Interviewer: The target is the YCII-related domain-containing protein from Hyphomicrobiales, possibly just one domain of it: MAGNDGPRETTAPTIFHCRLIPPRPDFAFTLTEEERELMGRHADYLRGKLAEGTMILAGPVADPAGPWGLLILRVGSEAEARAVTDGDPVSNSGRGFRYEILPLISAIL

The starting antibody Fv, with heavy and light chains each numbered sequentially, is: VH: EVQLQQSGAELVKPGASVKLSCTASGFSLTFYEVHWVKQRPEQGLEWIGRIIFRNGDIKYDPKFQGKATITADTSSNSAYLQLSSLTSEDTAVYYCSRYLPLTFDSYWGQGTLVTVSA VL: DIQMTQSPSSLSASLGGKVTITCKASQDLRKFVAWYQHKPGKGPRLLIHYTKTLQPGIPSRFSGSGSGRDYSFSISNLEPEDIATYYCLQYRTLWTFGGGTKLEIK

Predicted starting complex, target first:
């Protein structure tokens, strides 16, 4: 009954669904020049996370109510997922972006 | 498969008109702009204009006002470029490109050769 | 009505060498400049946008820099597949291409 006999998923990477909600529903279609610059920095940040293996994919979702950003993260905890989304330039912009983060119950990869 | 398919090569007489098509498959153009670009033989790329699919807004380079007419058809997921009063200066390859400003998503069709010859 | 002046119009360089292409705009572009590679029989291929941001899969021997009205694009360690025509594009307000630079490798 050593601790290593238990489930091993407590230390395994976890997959997180992260929804990036823009400041307004028509954001993708009404970008100001300053917002275009910010989205460039956001994209660079995400490319870095993809290259490290922290992020599996990202992309804007074609929601009829207005596009929003999907990120799928592979990190070791919800705290790590929050650290990644908090580090995103959009989260620090003061422009009303927010992230909703939920773990996947299971994943097919 | 994601594709942006352009219509086939055209051989046309001076003074005629031609209408070129650009059709998306595997994705919807609803969220995109479609841009049209001209390349004459041994010449550079020239921007003709663009249409925003969601609202139908059209802009042209002034050099193409009166020459080019850009339209879109949401039901066929297609954009069109009509060229009127054709001359030898209109002999070129014409490209369409989808463009998403949000991500700078830029994807190009294969091009359509238009040859204006008597 | 943004004008783009691209220089030079043609270049010849050696394998393994470095070339630099410039674009000068009639107005401040706020770094909204992209660089395209174009080979005969194919559509243009995006290399760089927002002055210096490489597209996925583009090697780091391609680079861009600049601000205001003045922008540069460089290729180091030239390879035979780099034979192409290169274009700057301003996309701050609509689109305007530079005149192009035809690169040959001797």
């Amino acid at each position: 009954m050593a601790g290593n006999d238990g489930p091993r998923e407590t230390t395994a990477p976890t997959i997180f669904h992260c929804r990036l909600i823009p400041p307004r529903p028509d954001f993708a279609f009404t970008l100001t020049e300053e917002e275009r610059e910010l989205m460039g920095r956001h994209a660079d940040y995400l490319r870095g996370k993809l290259a490290e293996g922290t992020m599996i994919l990202a992309g804007p979702v074609a929601d009829p109510a207005g596009p929003w950003g999907l990120l799928i993260l592979r990190v070791g905890s919800e705290a790590e997922a929050r650290a990644v989304t908090d580090g995103d330039p959009v989260s620090n912009s003061g422009r009303g972006f927010r992230y909703e983060i939920l773990p996947l119950i299971s994943a097919i990869l | 498969e994601v594709q942006l398919q352009q219509s086939g090569a055209e051989l046309v007489k001076p003074g005629a008109s031609v209408k070129l098509s650009c059709t998306a498959s595997g994705f919807s153009l609803t969220f995109y702009e479609v841009h049209w670009v001209k390349q004459r033989p041994e010449q550079g790329l020239e921007w003709i204009g663009r249409i925003i699919f969601r609202n139908g807004d059209i802009k042209y380079d002034p050099k193409f006002q009166g020459k080019a007419t850009i339209t879109a058809d949401t039901s066929s997921n297609s954009a069109y470029l009509q060229l009127s009063s054709l001359t030898s200066e209109d002999t070129a390859v014409y490209y369409c490109s989808r463009y998403l400003p949000l991500t700078f998503d830029s994807y190009w069709g294969q091009g359509t050769l238009v040859t204006v010859s008597a | 009505d943004i004008q783009m002046t691209q220089s030079p119009s043609s270049l010849s360089a050696s394998l393994g060498g470095k070339v630099t292409i410039t674009c000068k705009a009639s107005q401040d572009l706020r770094k909204f400049v992209a660089w395209y590679q174009h080979k005969p029989g194919k559509g243009p291929r995006l290399l760089i946008h927002y002055t210096k941001t490489l597209q996925p899969g583009i090697p780091s021997r391609f680079s861009g820099s600049g601000s205001g009205r003045d922008y540069s694009f460089s290729i180091s360690n030239l390879e035979p597949e780099d034979i192409a025509t290169y274009y700057c594009l301003q996309y701050r307000t609509l689109w305007t291409f530079g005149g192009g630079t035809k690169l040959e490798i001797k």

Designer: Every structure here is computed, as is every verdict on whether binding rises, falls or holds; nothing is measured.

Interviewer: Would heavy F31Y with heavy L102I make a stronger or a weaker candidate?

Designer: Neither; predicted binding is equivalent, so the starting design remains the template. In CDR-H1, tyrosine meets target F29, A62 and P67 just as phenylalanine does. In CDR-H3, isoleucine keeps target A28, L31 and P60 but loses F27 and M39, at no evident cost.

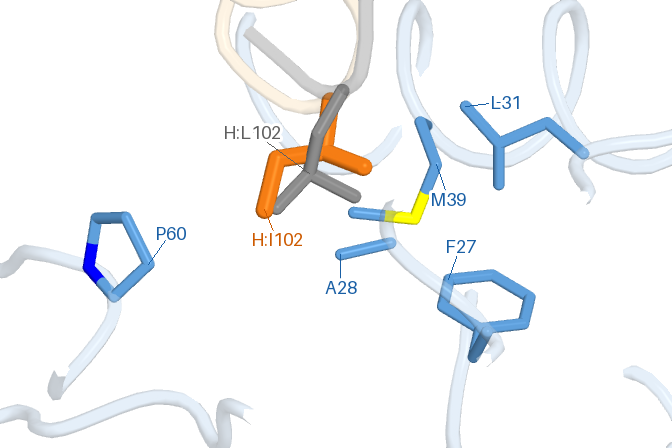
Heavy L102I is shown with target F27, A28, L31, M39 and P60, with the old side chain gray, the new one orange and the target blue. The close-ups each come from a single predicted structure, whose polar contacts are dashed; the text follows the consensus of the predictions, so the two can differ.

Interviewer: Would heavy R54Y with heavy L100F disrupt binding?

Designer: No, predicted binding improves, and this becomes the template. In CDR-H2, Y54 keeps arginine's contact with target F29 and adds D26. In CDR-H3, L100 only grazes target P60, whereas F100 rests against A28, F29 and P60. Some neighboring contacts shift too. Rings plausibly cover this largely nonpolar surface better, though neither substitution can take sole credit.

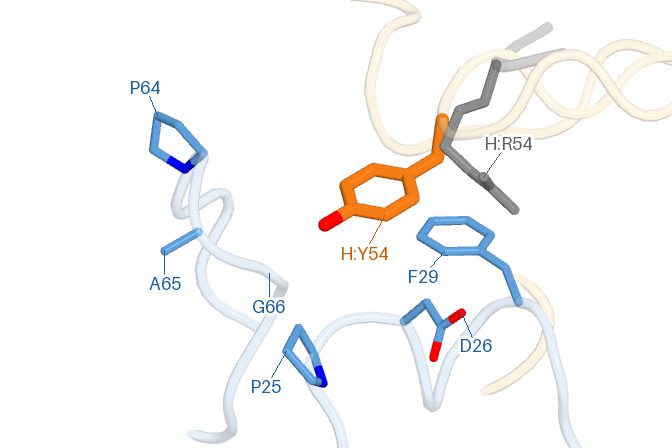
Heavy R54Y is shown with target P25, D26, F29, P64, A65 and G66.

Interviewer: Does heavy T103I with light R30K disrupt association?

Designer: Yes, the modelled association weakens, so both are dropped. Heavy position 103 touches target P60 either way. In CDR-L1, R30 forms salt bridges with target E33, E34 and E37, while lysine retains only E37. Arginine's broad charged group may span these glutamates better.

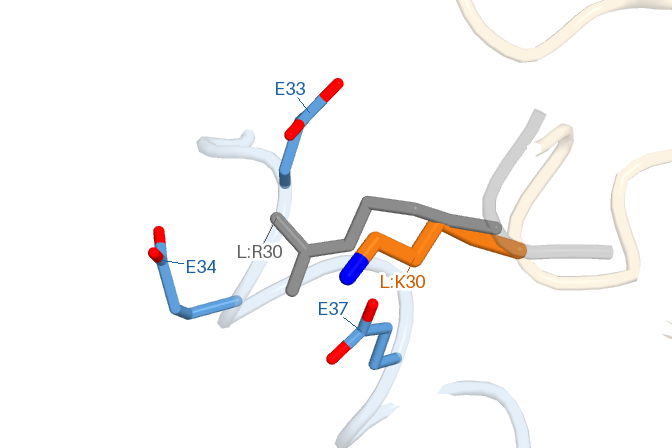
Light R30K is shown with target E33, E34 and E37.

Interviewer: True or false: heavy F31I with heavy E33V binds less tightly than the template.

Designer: False; it is predicted to bind more tightly and becomes the template. I31 keeps target A62, P64 and P67, giving up D63. Heavy E33 has no lasting contact, but valine reaches target F29, plausibly a better neighbor for a hydrocarbon than for a charge. Heavy P101 also gains F29, and heavy Y54 hydrogen-bonds to the target A65 backbone.

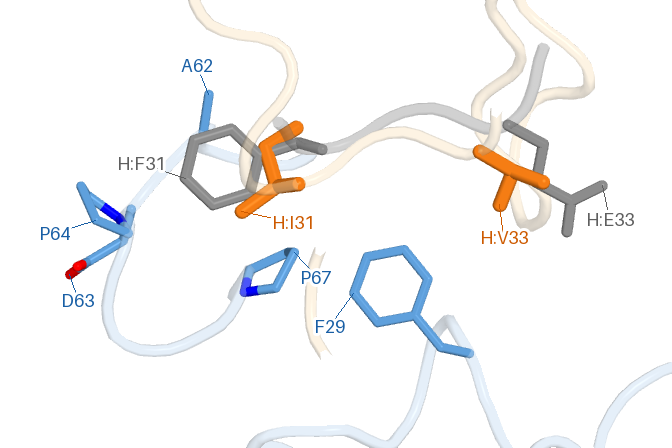
Heavy F31I and E33V are shown with target F29, A62, D63, P64 and P67.

Interviewer: Is heavy I31E with light R92D a stronger or a weaker candidate?

Designer: Much weaker, by prediction, and the template stands. Heavy E31 loses target P64 and P67, and its charge probably suits that proline-rich loop poorly. In CDR-L3, D92 trades arginine's salt bridge with target E33 for one with R36. This trial alone cannot divide the blame.

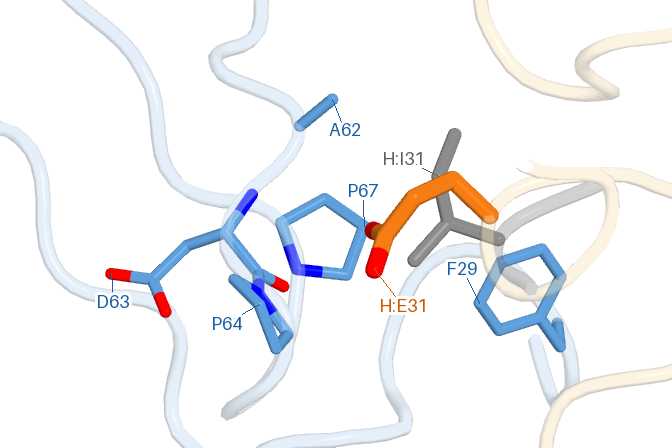
Heavy I31E is shown with target F29, A62, D63, P64 and P67.

Interviewer: Would heavy Y32R with light F32D disrupt binding?

Designer: Yes, predicted binding falls sharply, so neither is kept. Heavy position 32 only brushes the target either way. Light F32 lies against target R36, but aspartate makes no lasting contact despite its complementary charge. Light R30 and R92 also lose contacts with target E33, suggesting that the ring supports its neighbors.

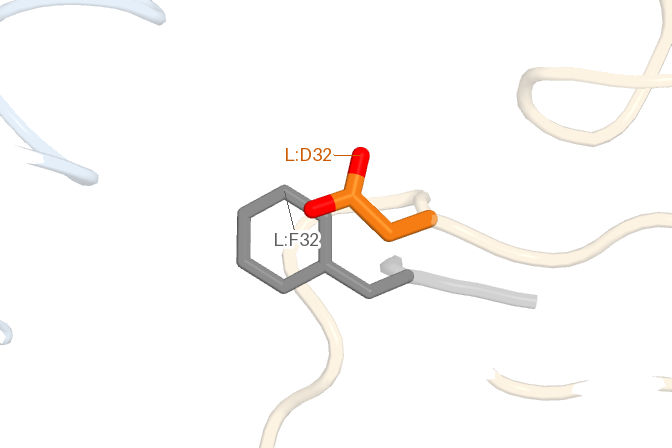
Light F32D is shown with the old binder laid onto the new pose and no target residue close enough to draw.

Interviewer: Does heavy Y54L with heavy T103Y disrupt association?

Designer: Yes, severely in the prediction, and the template stays. L54 keeps target D26, F29 and G66 but loses P25 and A65, including the backbone hydrogen bond. Y103 still touches only target P60, while heavy L102 loses target L31. Lost coverage at 54 or extra bulk at 103 could be responsible.

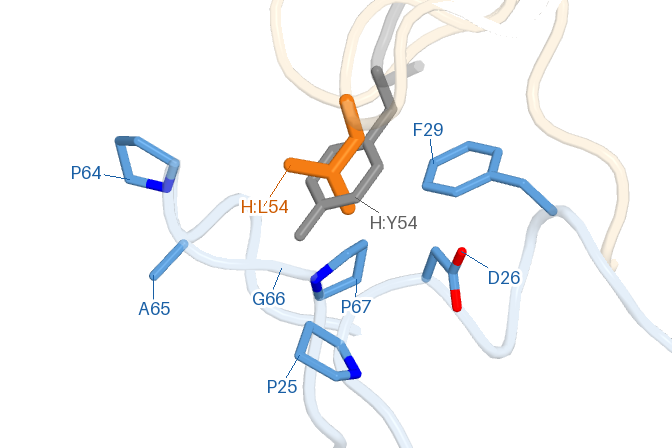
Heavy Y54L is shown with target P25, D26, F29, P64, A65, G66 and P67.

Interviewer: True or false: heavy I31V with light R92D binds less tightly than the template.

Designer: False; computed binding is roughly equal, and the template is unchanged. Valine holds target A62 and P67 but loses P64. Light D92 loses target E33 and only skims R36, and several other contacts disappear, so the contacts don't explain the tie. Since R92D is tolerated here, heavy I31E looks the likelier cause of the earlier steep drop.

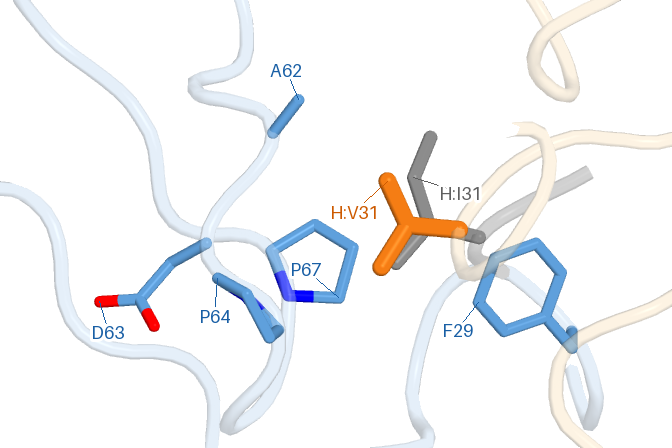
Heavy I31V is shown with target F29, A62, D63, P64 and P67.

Interviewer: Would heavy S28T with heavy I31F be stronger or weaker?

Designer: Neither; the prediction is level, so the template stays. Heavy position 28 makes no lasting contact either way. F31 regains target D63, while heavy V33 loses target F29 and heavy Y54 loses its hydrogen bond. Position 31 seems to accept various nonpolar shapes, which hints that E33V mattered more in the earlier gain.

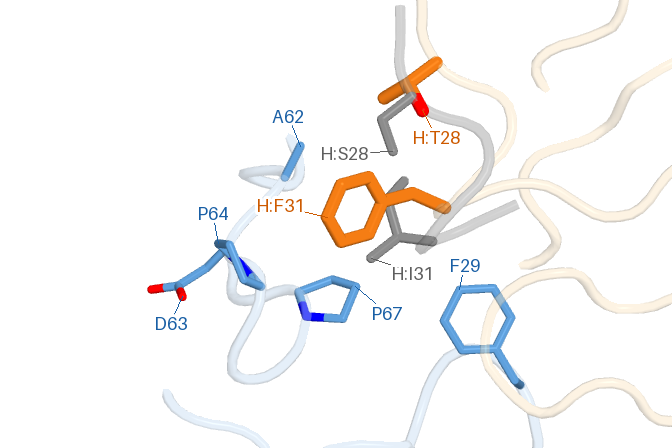
Heavy I31F and S28T are shown with target F29, A62, D63, P64 and P67.

Interviewer: Would heavy V33A with light F32N disrupt binding?

Designer: Yes, binding is expected to weaken, and both are discarded. Alanine appears too short to reach target F29. Light N32 replaces ring packing on target R36 with a hydrogen bond, but the backbones of light Y91 and R92 lose their own bonds to that arginine.

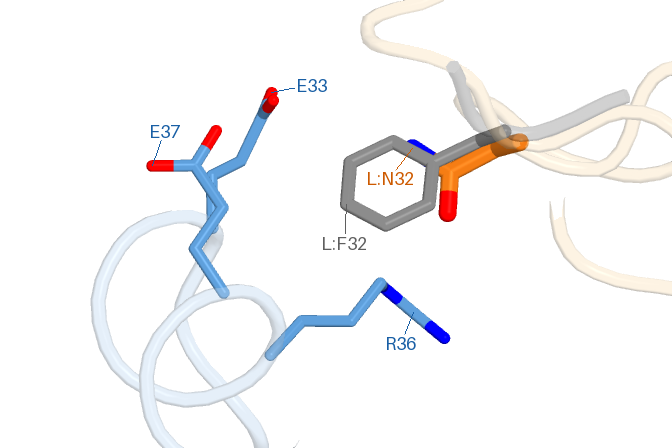
Light F32N is shown with target E33, R36 and E37.

Interviewer: Does heavy Y54M with light R92K disrupt association?

Designer: Yes, predicted association declines, so the template holds. Lysine preserves the contacts with target E33 and R36. Methionine, like leucine, loses target P25 and A65 along with the hydrogen bond. That points toward heavy 54, where an aromatic side chain seems to cover more of the target's loops.

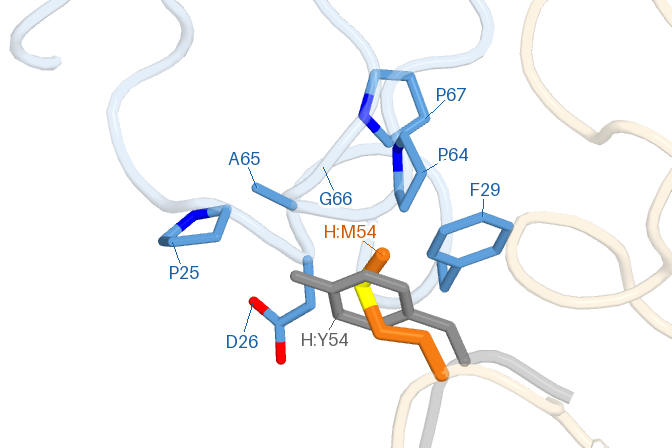
Heavy Y54M is shown with target P25, D26, F29, P64, A65, G66 and P67.

Interviewer: True or false: heavy T30D with heavy L102F binds less tightly than the template.

Designer: True, as modelled, and neither is adopted. D30 loses threonine's faint contact with target P64. F102 meets the same target A28, L31 and M39 as leucine, and heavy P101 gains A28. These contacts don't account for the decline.

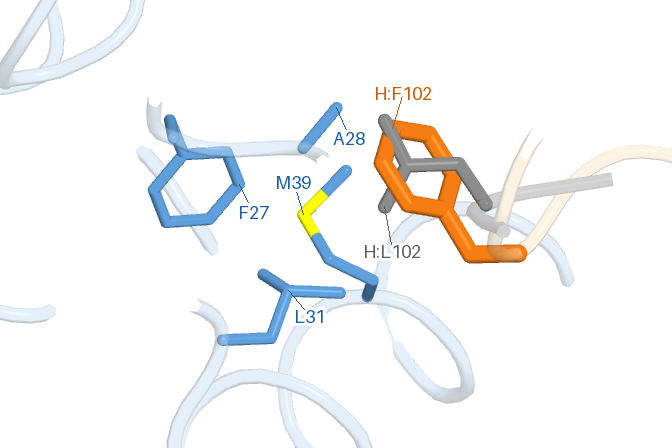
Heavy L102F is shown with target F27, A28, L31 and M39.

Interviewer: Is heavy F100L with light F32W stronger or weaker?

Designer: Far weaker, the prediction says, and the template stands. L100 touches target A28 and F29 but lacks the ring's reach to P60 and P67. Tryptophan keeps target R36 and adds E33, and heavy L102 gains a backbone hydrogen bond with target A28. Those gains may not make up for the uncovered prolines.

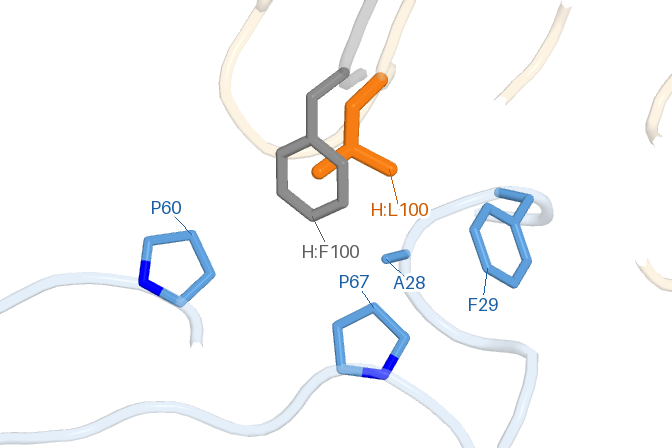
Heavy F100L is shown with target A28, F29, P60 and P67.

Interviewer: Would light R30Y with light F32V disrupt binding?

Designer: Yes, computed binding drops, so both are left behind. Uncharged Y30 forfeits the salt bridges to target E33 and E37. V32 still touches target R36, but light Y91 and R92 lose their backbone bonds to it, as with N32. A ring at light 32 may help position that arginine.

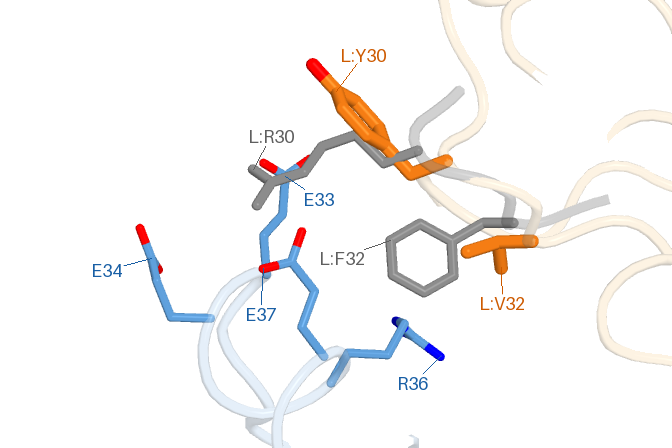
Light R30Y and F32V are shown with target E33, E34, R36 and E37.

Interviewer: Does light Y50R with light Y91H disrupt association?

Designer: No, predicted association is about the same, and the template stays. In CDR-L2, Y50 scarcely meets target E37, whereas arginine hydrogen-bonds to the G40 backbone and forms a salt bridge with D44. H91 keeps the backbone bond to target R36 and adds a further hydrogen bond. Repulsion between light R50 and nearby target R47 may offset these gains.

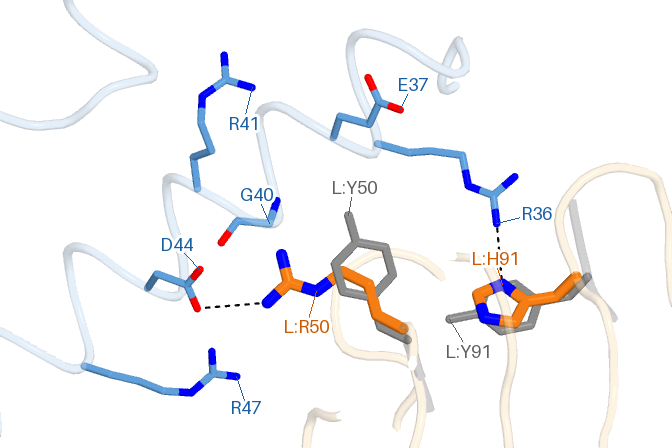
Light Y50R and Y91H are shown with target R36, E37, G40, R41, D44 and R47.

Interviewer: True or false: heavy N55H with light F32W binds less tightly than the template.

Designer: False; expected binding is similar, leaving the template in place. Heavy N55 has no lasting contact, while histidine touches and hydrogen-bonds to target D26. Tryptophan stays against target R36. Unless H55 masks a penalty, W32 is tolerated, which implicates heavy F100L in the earlier large loss.

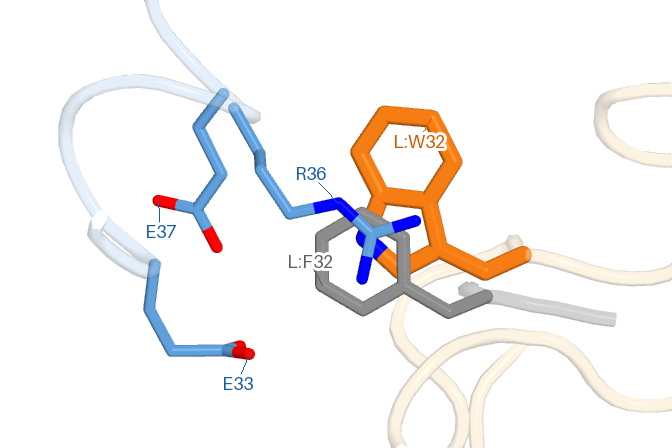
Light F32W is shown with target E33, R36 and E37.

Interviewer: Would heavy Y54F with light Y91D be stronger or weaker?

Designer: Stronger, by prediction, and it becomes the template. F54 loses the hydrogen bond to target A65 yet keeps all of tyrosine's packing, so the ring seems to matter more than the hydroxyl. D91 retains the backbone bond to target R36 and adds a salt bridge, a plausible but unisolated source of the gain. Light R92 loses its bond to R36, while light R30 regains target E34 and heavy L102 regains target F27.

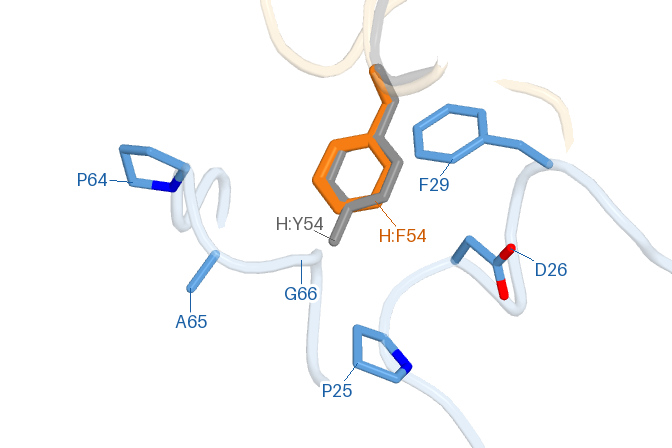
Heavy Y54F is shown with target P25, D26, F29, P64, A65 and G66.

Interviewer: Would heavy V33G with light F32L disrupt binding?

Designer: Yes, predicted binding is much poorer, so the template stays. Glycine has no side chain to meet target F29, and light L32 keeps target R36 but loses E33. Heavy L102 also slips off target F27 and A28, suggesting a wider loosening of the fit.

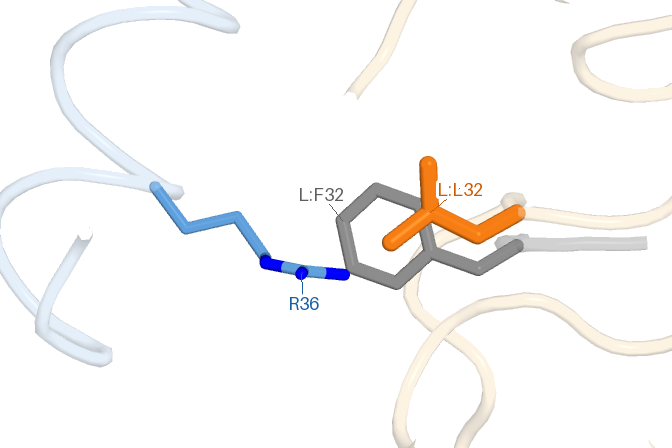
Light F32L is shown with target R36, with the old binder laid onto the new pose.

Interviewer: Which design comes out best overall?

Designer: The one carrying heavy F31I, E33V, R54F and L100F with light Y91D. It is predicted to bind far better than the start, with a confidently modelled interface.

Its sequence is: VH: EVQLQQSGAELVKPGASVKLSCTASGFSLTIYVVHWVKQRPEQGLEWIGRIIFFNGDIKYDPKFQGKATITADTSSNSAYLQLSSLTSEDTAVYYCSRYFPLTFDSYWGQGTLVTVSA VL: DIQMTQSPSSLSASLGGKVTITCKASQDLRKFVAWYQHKPGKGPRLLIHYTKTLQPGIPSRFSGSGSGRDYSFSISNLEPEDIATYYCLQDRTLWTFGGGTKLEIK

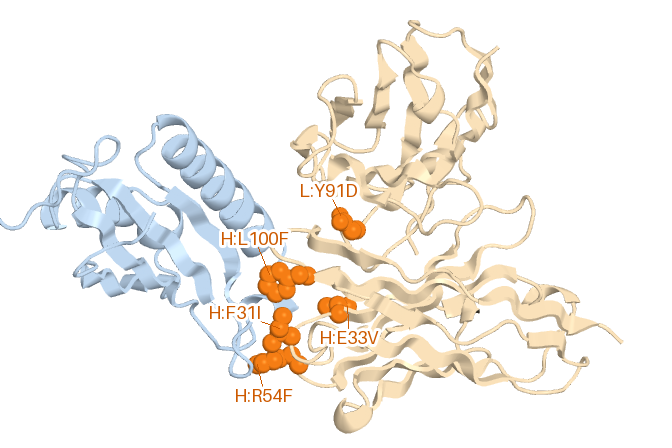
The whole final complex is shown with the target pale blue, the binder pale orange and the side chains that differ from the start as orange spheres.

Interviewer: What does this target want from a binder?

Designer: The predictions favor a nonpolar heavy-chain surface around target F29 and the loop from P60 to P67. That means aromatic rings at heavy 54 and 100, valine at 33, a hydrophobic residue at 31, and leucine or isoleucine at 102. Against the charged target helix, they favor light R30 for the glutamates, with an aromatic at light 32 and aspartate at light 91 for R36. Light 92 appears more forgiving.

Because substitutions come in pairs, these preferences are inferences. The predictions argue against glutamate at heavy 31, shrinking heavy 33, enlarging heavy 103, replacing light R30, and removing the rings at heavy 54, heavy 100 or light 32.